The target is thioredoxin from Nitrospirota.

Target sequence: MAGDALKATDATWDEDVMKASELVMVDFWAVWCGPCQMVAPIVDELATEYAGKVKVRKLNTDENPEIAGRYQVMSIPTILFFKNGQAVERLVGARPKRQFKEIIDSLLAQHSGAA

Starting antibody Fv, with heavy (HC) and light (LC) chains each numbered sequentially: VH: EVQLVESGGGLVQPGGSLRLSCAASGFTFGSFWMNWVRQAPGKGLEWVGEIQPKVRDYTTHYAESVKGRFTISRDDSKNSLYLQMNSLKTEDTAVYYCARLSLGASGSLNKELYLAPWGQGTTVTVSS VL: DIVMTQTPLSLSVTPGQPASISCKSSQSLVFDGGFNFLNWVLQKPGQSPQRLIYEASNRDSGVPDRFSGSGSGTDFTLKISRVEAEDVGVYYCMQDLEPYTFGQGTKLEIK

Computed backbone of the complex, before any changes:
Amino acid sequence: MAGDALKATDATWDEDVMKASELVMVDFWAVWCGPCQMVAPIVDELATEYAGKVKVRKLNTDENPEIAGRYQVMSIPTILFFKNGQAVERLVGARPKRQFKEIIDSLLAQHSGAA
Amino acid sequence: EVQLVESGGGLVQPGGSLRLSCAASGFTFGSFWMNWVRQAPGKGLEWVGEIQPKVRDYTTHYAESVKGRFTISRDDSKNSLYLQMNSLKTEDTAVYYCARLSLGASGSLNKELYLAPWGQGTTVTVSS
Amino acid sequence: DIVMTQTPLSLSVTPGQPASISCKSSQSLVFDGGFNFLNWVLQKPGQSPQRLIYEASNRDSGVPDRFSGSGSGTDFTLKISRVEAEDVGVYYCMQDLEPYTFGQGTKLEIK
Repeated sequence: MAGDALKATDATWDEDVMKASELVMVDFWAVWCGPCQMVAPIVDELATEYAGKVKVRKLNTDENPEIAGRYQVMSIPTILFFKNGQAVERLVGARPKRQFKEIIDSLLAQHSGAA
Repeated sequence: EVQLVESGGGLVQPGGSLRLSCAASGFTFGSFWMNWVRQAPGKGLEWVGEIQPKVRDYTTHYAESVKGRFTISRDDSKNSLYLQMNSLKTEDTAVYYCARLSLGASGSLNKELYLAPWGQGTTVTVSS
Repeated sequence: DIVMTQTPLSLSVTPGQPASISCKSSQSLVFDGGFNFLNWVLQKPGQSPQRLIYEASNRDSGVPDRFSGSGSGTDFTLKISRVEAEDVGVYYCMQDLEPYTFGQGTKLEIK
């Protein structure tokens, strides 16, 4: 749980995600979730590696049921990516860091007229 | 529609050099990690290396078997991927493919993220 | 490296009959959470290789539902429920847990 990624909560969601102009990556997790333990250090490393390019947050689904419900997070770990307040990608389940990097790089390189 | 076309293969002596090219079309080449894969005669496929897009400063990684001898580069304006092979050995004899490998995207409807195209391959023979 | 072993290396099938190709890895390809980092790739004669299956059992876009992948951990299977003439080619399994390792290939022919 120690690392560079900051929390997102029901209360901070608008500031963390909806008002963000950069790509936002949100790790949905819970204490009881074993596979979330594998993802947590990867998310922290990505937060460091993409500092200044991607806003990285972690959201505890037990503590923040409003946002977890809004995006219909039915299983964890789930990673959601946001651009301009819109979910643009979803990754379910634990995966190697390189697969997260490939998705992030593709999302960063894509040009959006709305951005 | 989506295509990757390798060229530049040939016969070369041990210790020699050769440069392979891969022309990409039908997708947004600059957005993706690209790979070289090779297959020696009668053997399985072997990953050679990768190059990451501009957002990652074109960072490269290589298999141990080629590190220090092979260099991957790309020119996004020409939709082209390159493999410079130096200090060639007989064990480098193979068909060389360029490819997009492994980008599975659960829950995505972005068609470009699902594509995993391969080229047709170009043959390199290293012998005396 | 993770070693991938395919059996059989060659398979000759009457059209309309099923086919089954086995792939075994030297290490488990599963993370906690259920993903199996195993792909199936087909190269038809004179064509580029194409991915058929990702994450052990998910068909790529446009792949007919007669193709199915199964297995977990170290043992994986590709099945074709009814082989058609267009299915001729060489089938490879590939792991993408740690860069990439491929099986030797299985050549499918029609008899």

All structures here are computed rather than measured, so read every effect on binding as a prediction.

## Step 1: HC p.Trp33His and p.Ser108Lys

In this binder, HC p.Trp33His and HC p.Ser108Lys together leave predicted binding about the same. HC Trp33 lies against the target's Lys101, Glu102 and Asp105 and hydrogen bonds to the last, while the smaller histidine reaches only Glu102. HC Ser108 hydrogen bonds to target Glu89, which the lysine merely grazes.

Meanwhile, HC Arg56 switches its salt bridge from target Glu49 to Asp105. That may compensate, but the contacts do not fully explain the tie. The starting design remains the current lead.

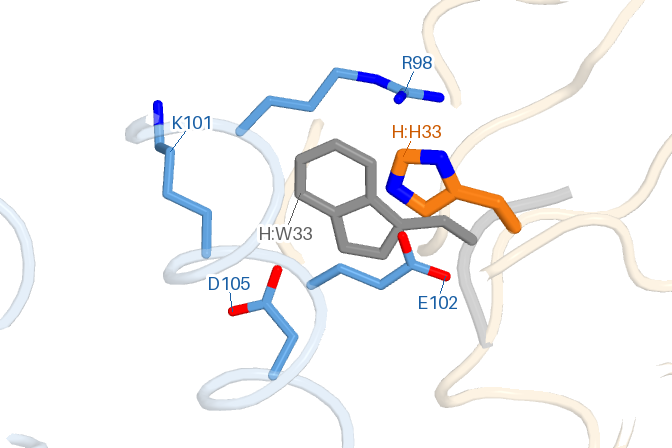
HC p.Trp33His beside target Lys101, Glu102 and Asp105, with the old side chain gray, the new one orange and target residues blue. In every panel, a dashed line is a polar contact in that particular model; the description keeps to bonds found in a majority of the models.

## Step 2: HC p.Arg56Tyr and LC p.Phe37Ser

The model says that HC p.Arg56Tyr with LC p.Phe37Ser weakens the interface. In the current lead, HC Arg56 forms a salt bridge with target Glu49, and LC Phe37 rests against target Arg95, Pro96 and Gln99.

The variant cannot be placed reliably on the target, so its contacts are unknown. Trading a broad aromatic ring for serine plausibly costs packing, but either replacement could be responsible. Neither is kept.

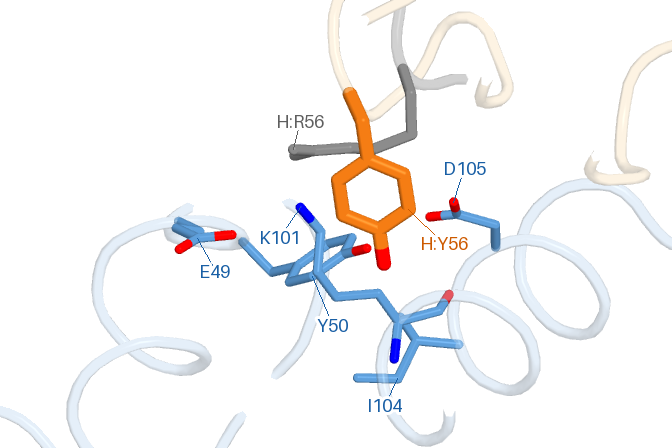
HC p.Arg56Tyr, overlaid on the earlier design's pose, near target Glu49, Tyr50, Lys101 and Asp105.

## Step 3: HC p.Val55Pro

Carrying HC p.Val55Pro, the binder forms a predicted interaction that roughly matches that of the current lead. Both side chains touch Asp105 and Leu108 on a target helix, but the valine's backbone hydrogen bond to target Lys53 disappears. That bond apparently contributes little while the packing survives. Valine stays.

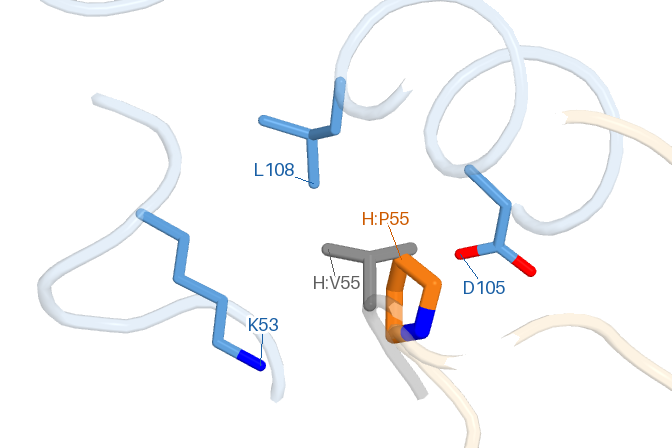
HC p.Val55Pro with target Lys53, Asp105 and Leu108.

## Step 4: HC p.Gly30Ser and LC p.Asp32Ala

As a variant of the current lead, the design with HC p.Gly30Ser and LC p.Asp32Ala is predicted to be a far stronger binder. HC Gly30 has no consistent target contact, and the serine only brushes target Ala109. LC residue 32 sits against target Met38 before and after.

Alanine may suit that nonpolar neighbor better, since shielding a charged aspartate from water is costly. Elsewhere, HC Leu113 gains contact with target Glu89, and LC Pro99 with target Arg98. Neither replacement is tested alone, so the credit belongs to the pair, and both enter the current lead.

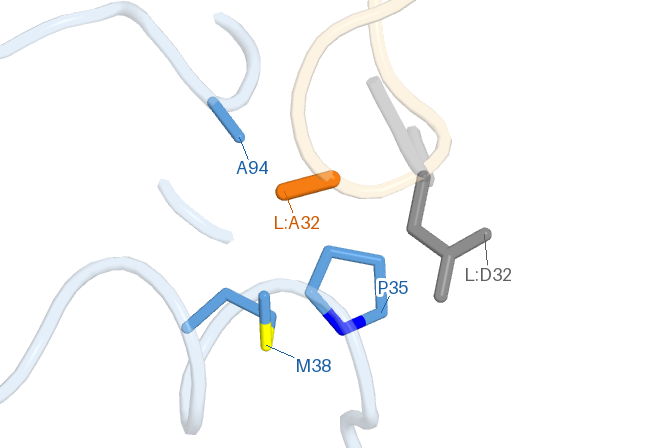
LC p.Asp32Ala among target Pro35, Met38 and Ala94.

## Step 5: HC p.Leu103Pro

With HC p.Leu103Pro, computed binding comes out stronger than for the current lead. The leucine, in CDR-H3, touches Gln99 and Ile103 on the target helix. Proline keeps both and adds target Glu102.

New packing also appears between HC Ser31 and target Ala109, HC Val55 and target Lys53, and HC Tyr114 and target Ile103. Proline restricts backbone motion, so it may hold the loop in a shape that seats the binder more closely. It is carried forward.

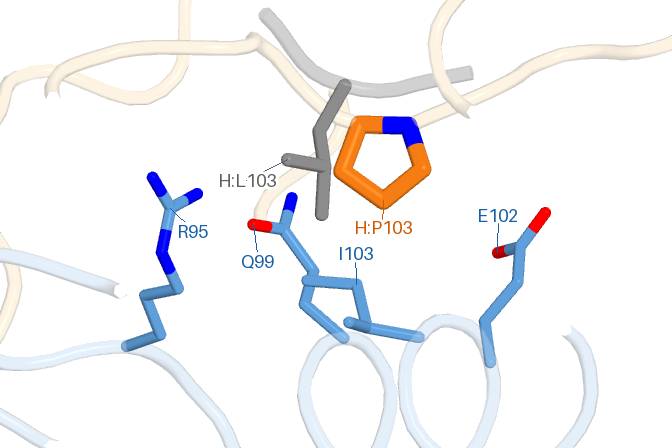
HC p.Leu103Pro next to target Gln99, Glu102 and Ile103.

## Step 6: HC p.Ser108Tyr

Relative to the current lead, HC p.Ser108Tyr makes the modeled interaction weaker. The serine's hydrogen bond to target Glu89 gives way to ring packing against target Glu89, Leu91 and Ile103. HC Tyr114 also loses its hydrogen bond to that glutamate, and HC Ser31 loses touch with target Ala109.

The lysine in step 1 gives up the serine's bond too, without a net penalty in that pairing. The likelier problem is therefore a bulky ring that disturbs its neighbors and leaves the glutamate short of polar partners. Serine stays.

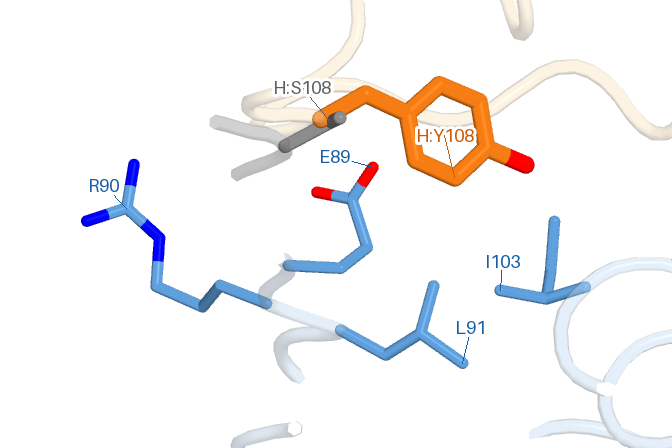
HC p.Ser108Tyr with target Glu89, Arg90, Leu91 and Ile103.

## Step 7: HC p.Arg56Glu

In this binder, HC p.Arg56Glu boosts predicted binding. The arginine, in CDR-H2, pairs with target Glu49 but puts a positive charge close to target Lys101. Glutamate turns that repulsion into a salt bridge and hydrogen bonds to target Tyr50.

It has a like-charged neighbor of its own in target Asp105, yet the exchange appears favorable overall. HC Glu56 joins the current lead.

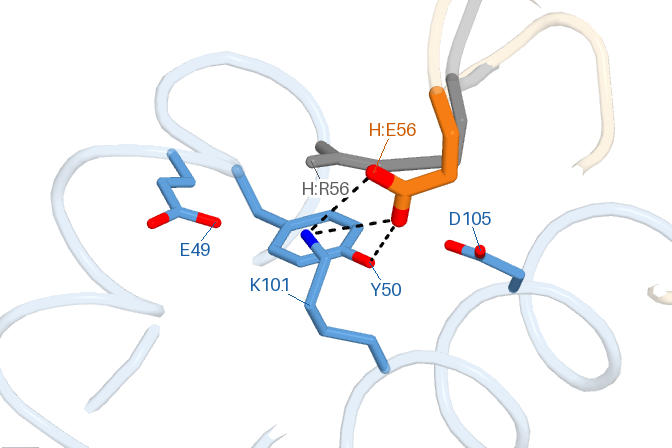
HC p.Arg56Glu among target Glu49, Tyr50, Lys101 and Asp105.

## Step 8: HC p.Glu56Gln

The model says HC p.Glu56Gln leaves the interface about as strong as before. Glutamine gives up the salt bridge to target Lys101, keeps the hydrogen bond to target Tyr50, and forms another with target Asp105 in place of the repulsion.

A negative charge thus seems optional here. What glutamate and glutamine share is the bond to the tyrosine and the absence of a positive charge beside the lysine. The current lead keeps glutamate.

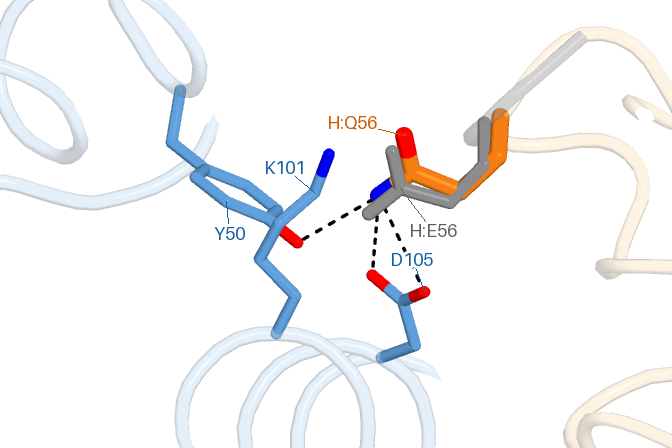
HC p.Glu56Gln beside target Tyr50, Lys101 and Asp105.

## Step 9: HC p.Val55Ile

Carrying HC p.Val55Ile, the binder is expected to hold the target about as well as the current lead does. Isoleucine retains the valine's contacts with target Lys53 and Asp105 and extends to Tyr50, while LC Tyr100 loses a hydrogen bond to target Arg98. The changes may cancel, or both may be minor. Valine is retained.

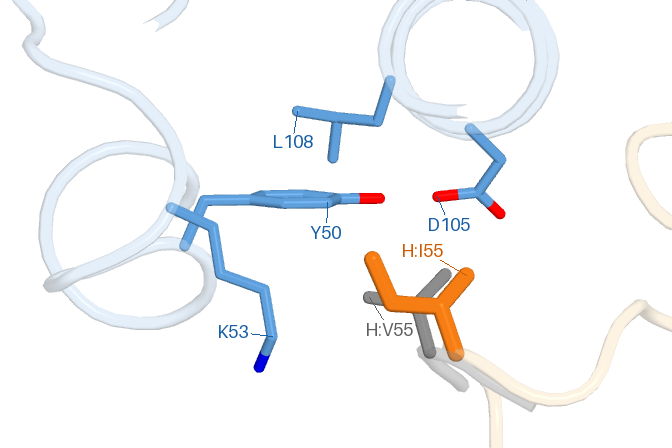
HC p.Val55Ile with target Tyr50, Lys53, Asp105 and Leu108.

## Step 10: HC p.Asn110Gln

As a variant of the current lead, HC p.Asn110Gln is predicted to be about equally effective. The asparagine hydrogen bonds to target Gln110, whereas the longer glutamine bonds to the backbone of target Val88. Next door, HC Leu109 loses its packing against target Arg90. One polar contact seems to stand in for another, and asparagine stays.

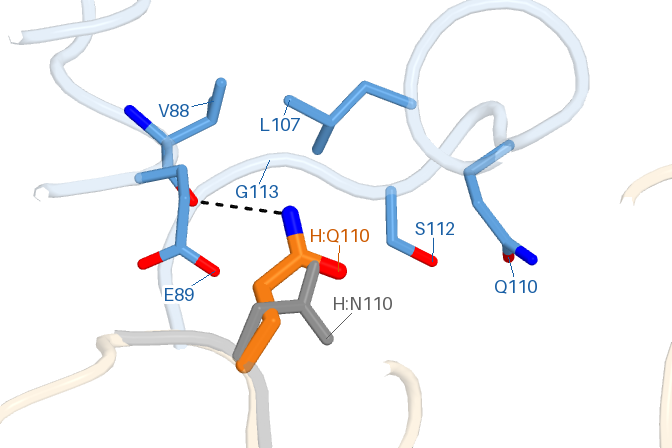
HC p.Asn110Gln near target Val88, Glu89, Leu107 and Gln110.

## Step 11: HC p.Phe32Ile

With HC p.Phe32Ile, modeled binding comes out about equal to that of the current lead. The phenylalanine, in CDR-H1, leans on target Ser106, which isoleucine hardly reaches. Elsewhere, LC Phe35 settles against target Val92. The ring at HC position 32 appears dispensable in this exchange, but with no gain the replacement is set aside.

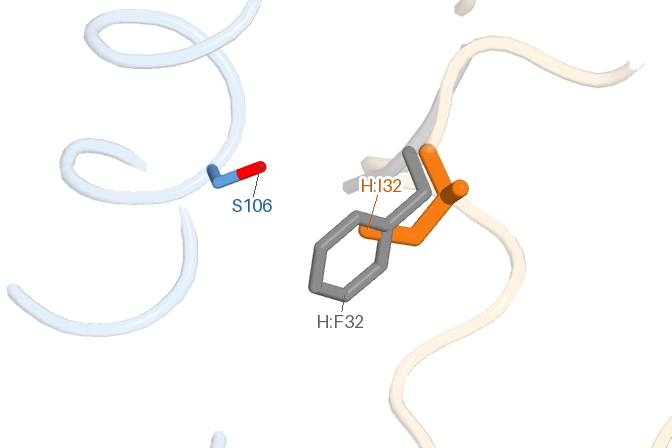
HC p.Phe32Ile next to target Ser106.

## Step 12: HC p.Pro53Ala and LC p.Asp96Pro

Relative to the current lead, HC p.Pro53Ala with LC p.Asp96Pro makes the predicted interaction far weaker. Beforehand, HC Pro53 sits against target Asp105, and LC Asp96 makes a backbone hydrogen bond to target Gln99. The variant yields no trustworthy complex to compare.

Proline lacks a backbone amide hydrogen and limits loop geometry, so adding one to CDR-L3 could disrupt that bond, while removing one could loosen CDR-H2. The two effects cannot be separated, and both replacements are dropped.

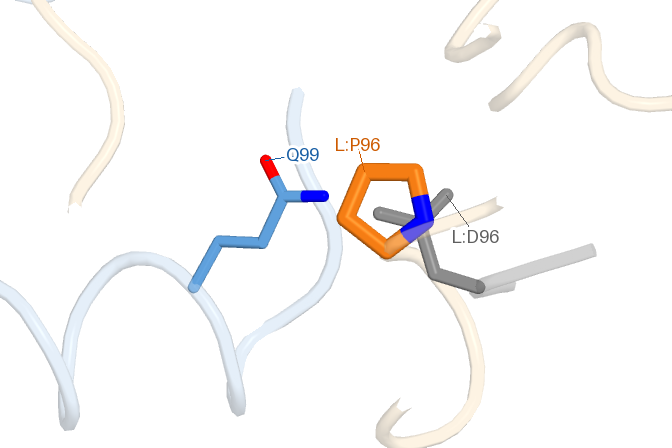
LC p.Asp96Pro with target Gln99.

## Step 13: HC p.Tyr114Ser and LC p.Phe35Asn

In this binder, HC p.Tyr114Ser and LC p.Phe35Asn together improve predicted binding. HC Tyr114 hydrogen bonds to target Glu89 and touches Ile103, while the serine makes no lasting target contact. LC Phe35 only skims target Val92, Gly93 and Ala94, but asparagine hydrogen bonds to the backbone of that valine.

HC Ser106 also gains a backbone-to-backbone hydrogen bond with target Val92, and HC Pro103 regains contact with target Glu102. The smaller side chains may let CDR-H3 settle along the target strand, though their individual shares are unknown. Both are carried forward.

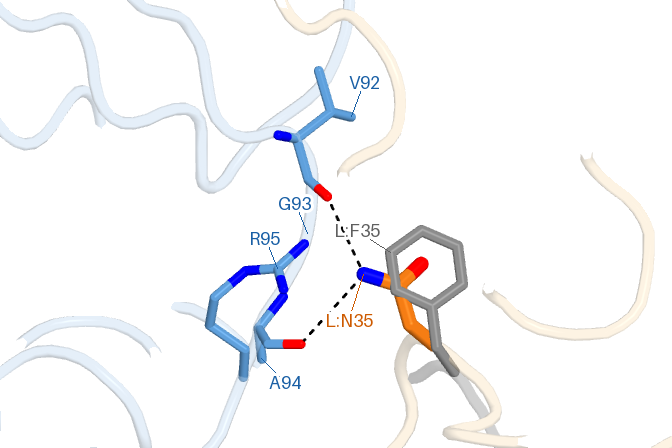
LC p.Phe35Asn alongside target Val92, Gly93, Ala94 and Arg95.

## Step 14: HC p.Phe32Asn and LC p.Asn35Tyr

The model says that combining HC p.Phe32Asn with LC p.Asn35Tyr weakens the interface. HC Asn32 loses the phenylalanine's contact with target Ser106. LC Tyr35 lies against target Val92 and Gly93, but both hydrogen bonds to the valine's backbone, from LC Asn35 and HC Ser106, disappear.

This mirrors step 13 and suggests that an aromatic ring at LC position 35 interferes with bonding to the strand. The HC replacement may also contribute. Neither is kept.

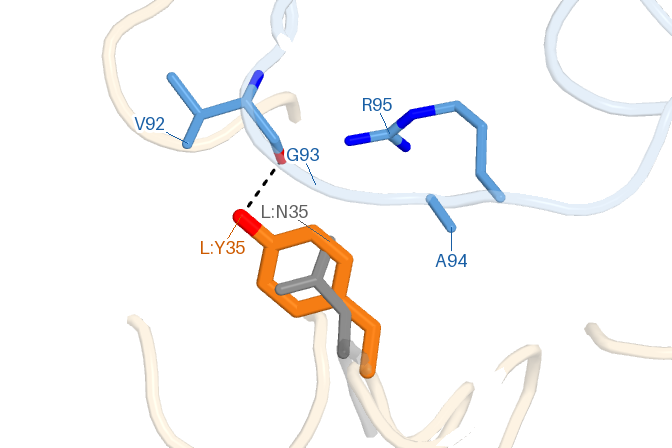
LC p.Asn35Tyr alongside target Val92, Gly93, Ala94 and Arg95.

## What this target wants

The best design comes from step 13 and is predicted to bind far more strongly than the start. It carries HC p.Gly30Ser, p.Arg56Glu, p.Leu103Pro and p.Tyr114Ser, plus LC p.Asp32Ala and p.Phe35Asn.

Final sequence: VH: EVQLVESGGGLVQPGGSLRLSCAASGFTFSSFWMNWVRQAPGKGLEWVGEIQPKVEDYTTHYAESVKGRFTISRDDSKNSLYLQMNSLKTEDTAVYYCARLSPGASGSLNKELSLAPWGQGTTVTVSS VL: DIVMTQTPLSLSVTPGQPASISCKSSQSLVFAGGNNFLNWVLQKPGQSPQRLIYEASNRDSGVPDRFSGSGSGTDFTLKISRVEAEDVGVYYCMQDLEPYTFGQGTKLEIK

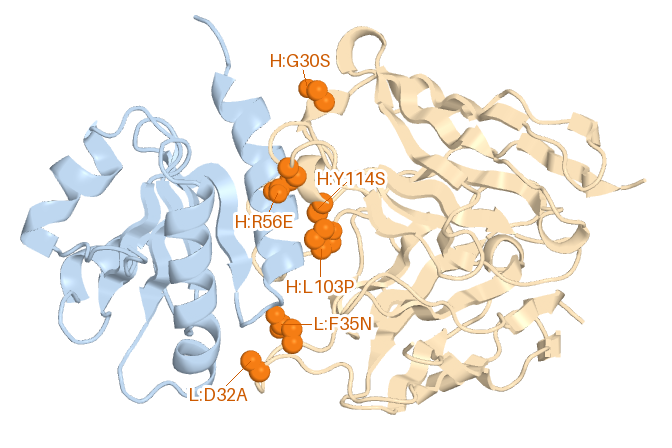
The final complex, with the target pale blue, the binder pale orange and side chains that differ from the start as orange spheres.

The predictions favor a binder that grips both the target helix from Arg98 to Gln110 and the strand from Ala87 to Val92. Along the helix, HC Trp33, Pro53 and Pro103 supply packing, HC Glu50 pairs with target Arg98, and LC Asp96 bonds to target Gln99. HC position 56 does best with glutamate or glutamine, either of which hydrogen bonds to target Tyr50.

Along the strand, the models prefer small polar side chains: serine at HC position 108, and LC Asn35 in combination with HC Ser114. LC Phe31 and Phe37 cover the connecting target loop at Arg95 and Pro96, where LC Glu55 adds a salt bridge. Small, nonpolar LC Ala32 meets target Met38 and is favored together with HC Ser30.

Modest changes at HC positions 32, 55 and 110 make little predicted difference. The predictions argue against arginine at HC position 56 and tyrosine at HC position 108. On the less certain evidence of paired replacements, they also discourage an aromatic ring at LC position 35, shrinking LC Phe37, and changing the backbone constraints at HC Pro53 and LC Asp96.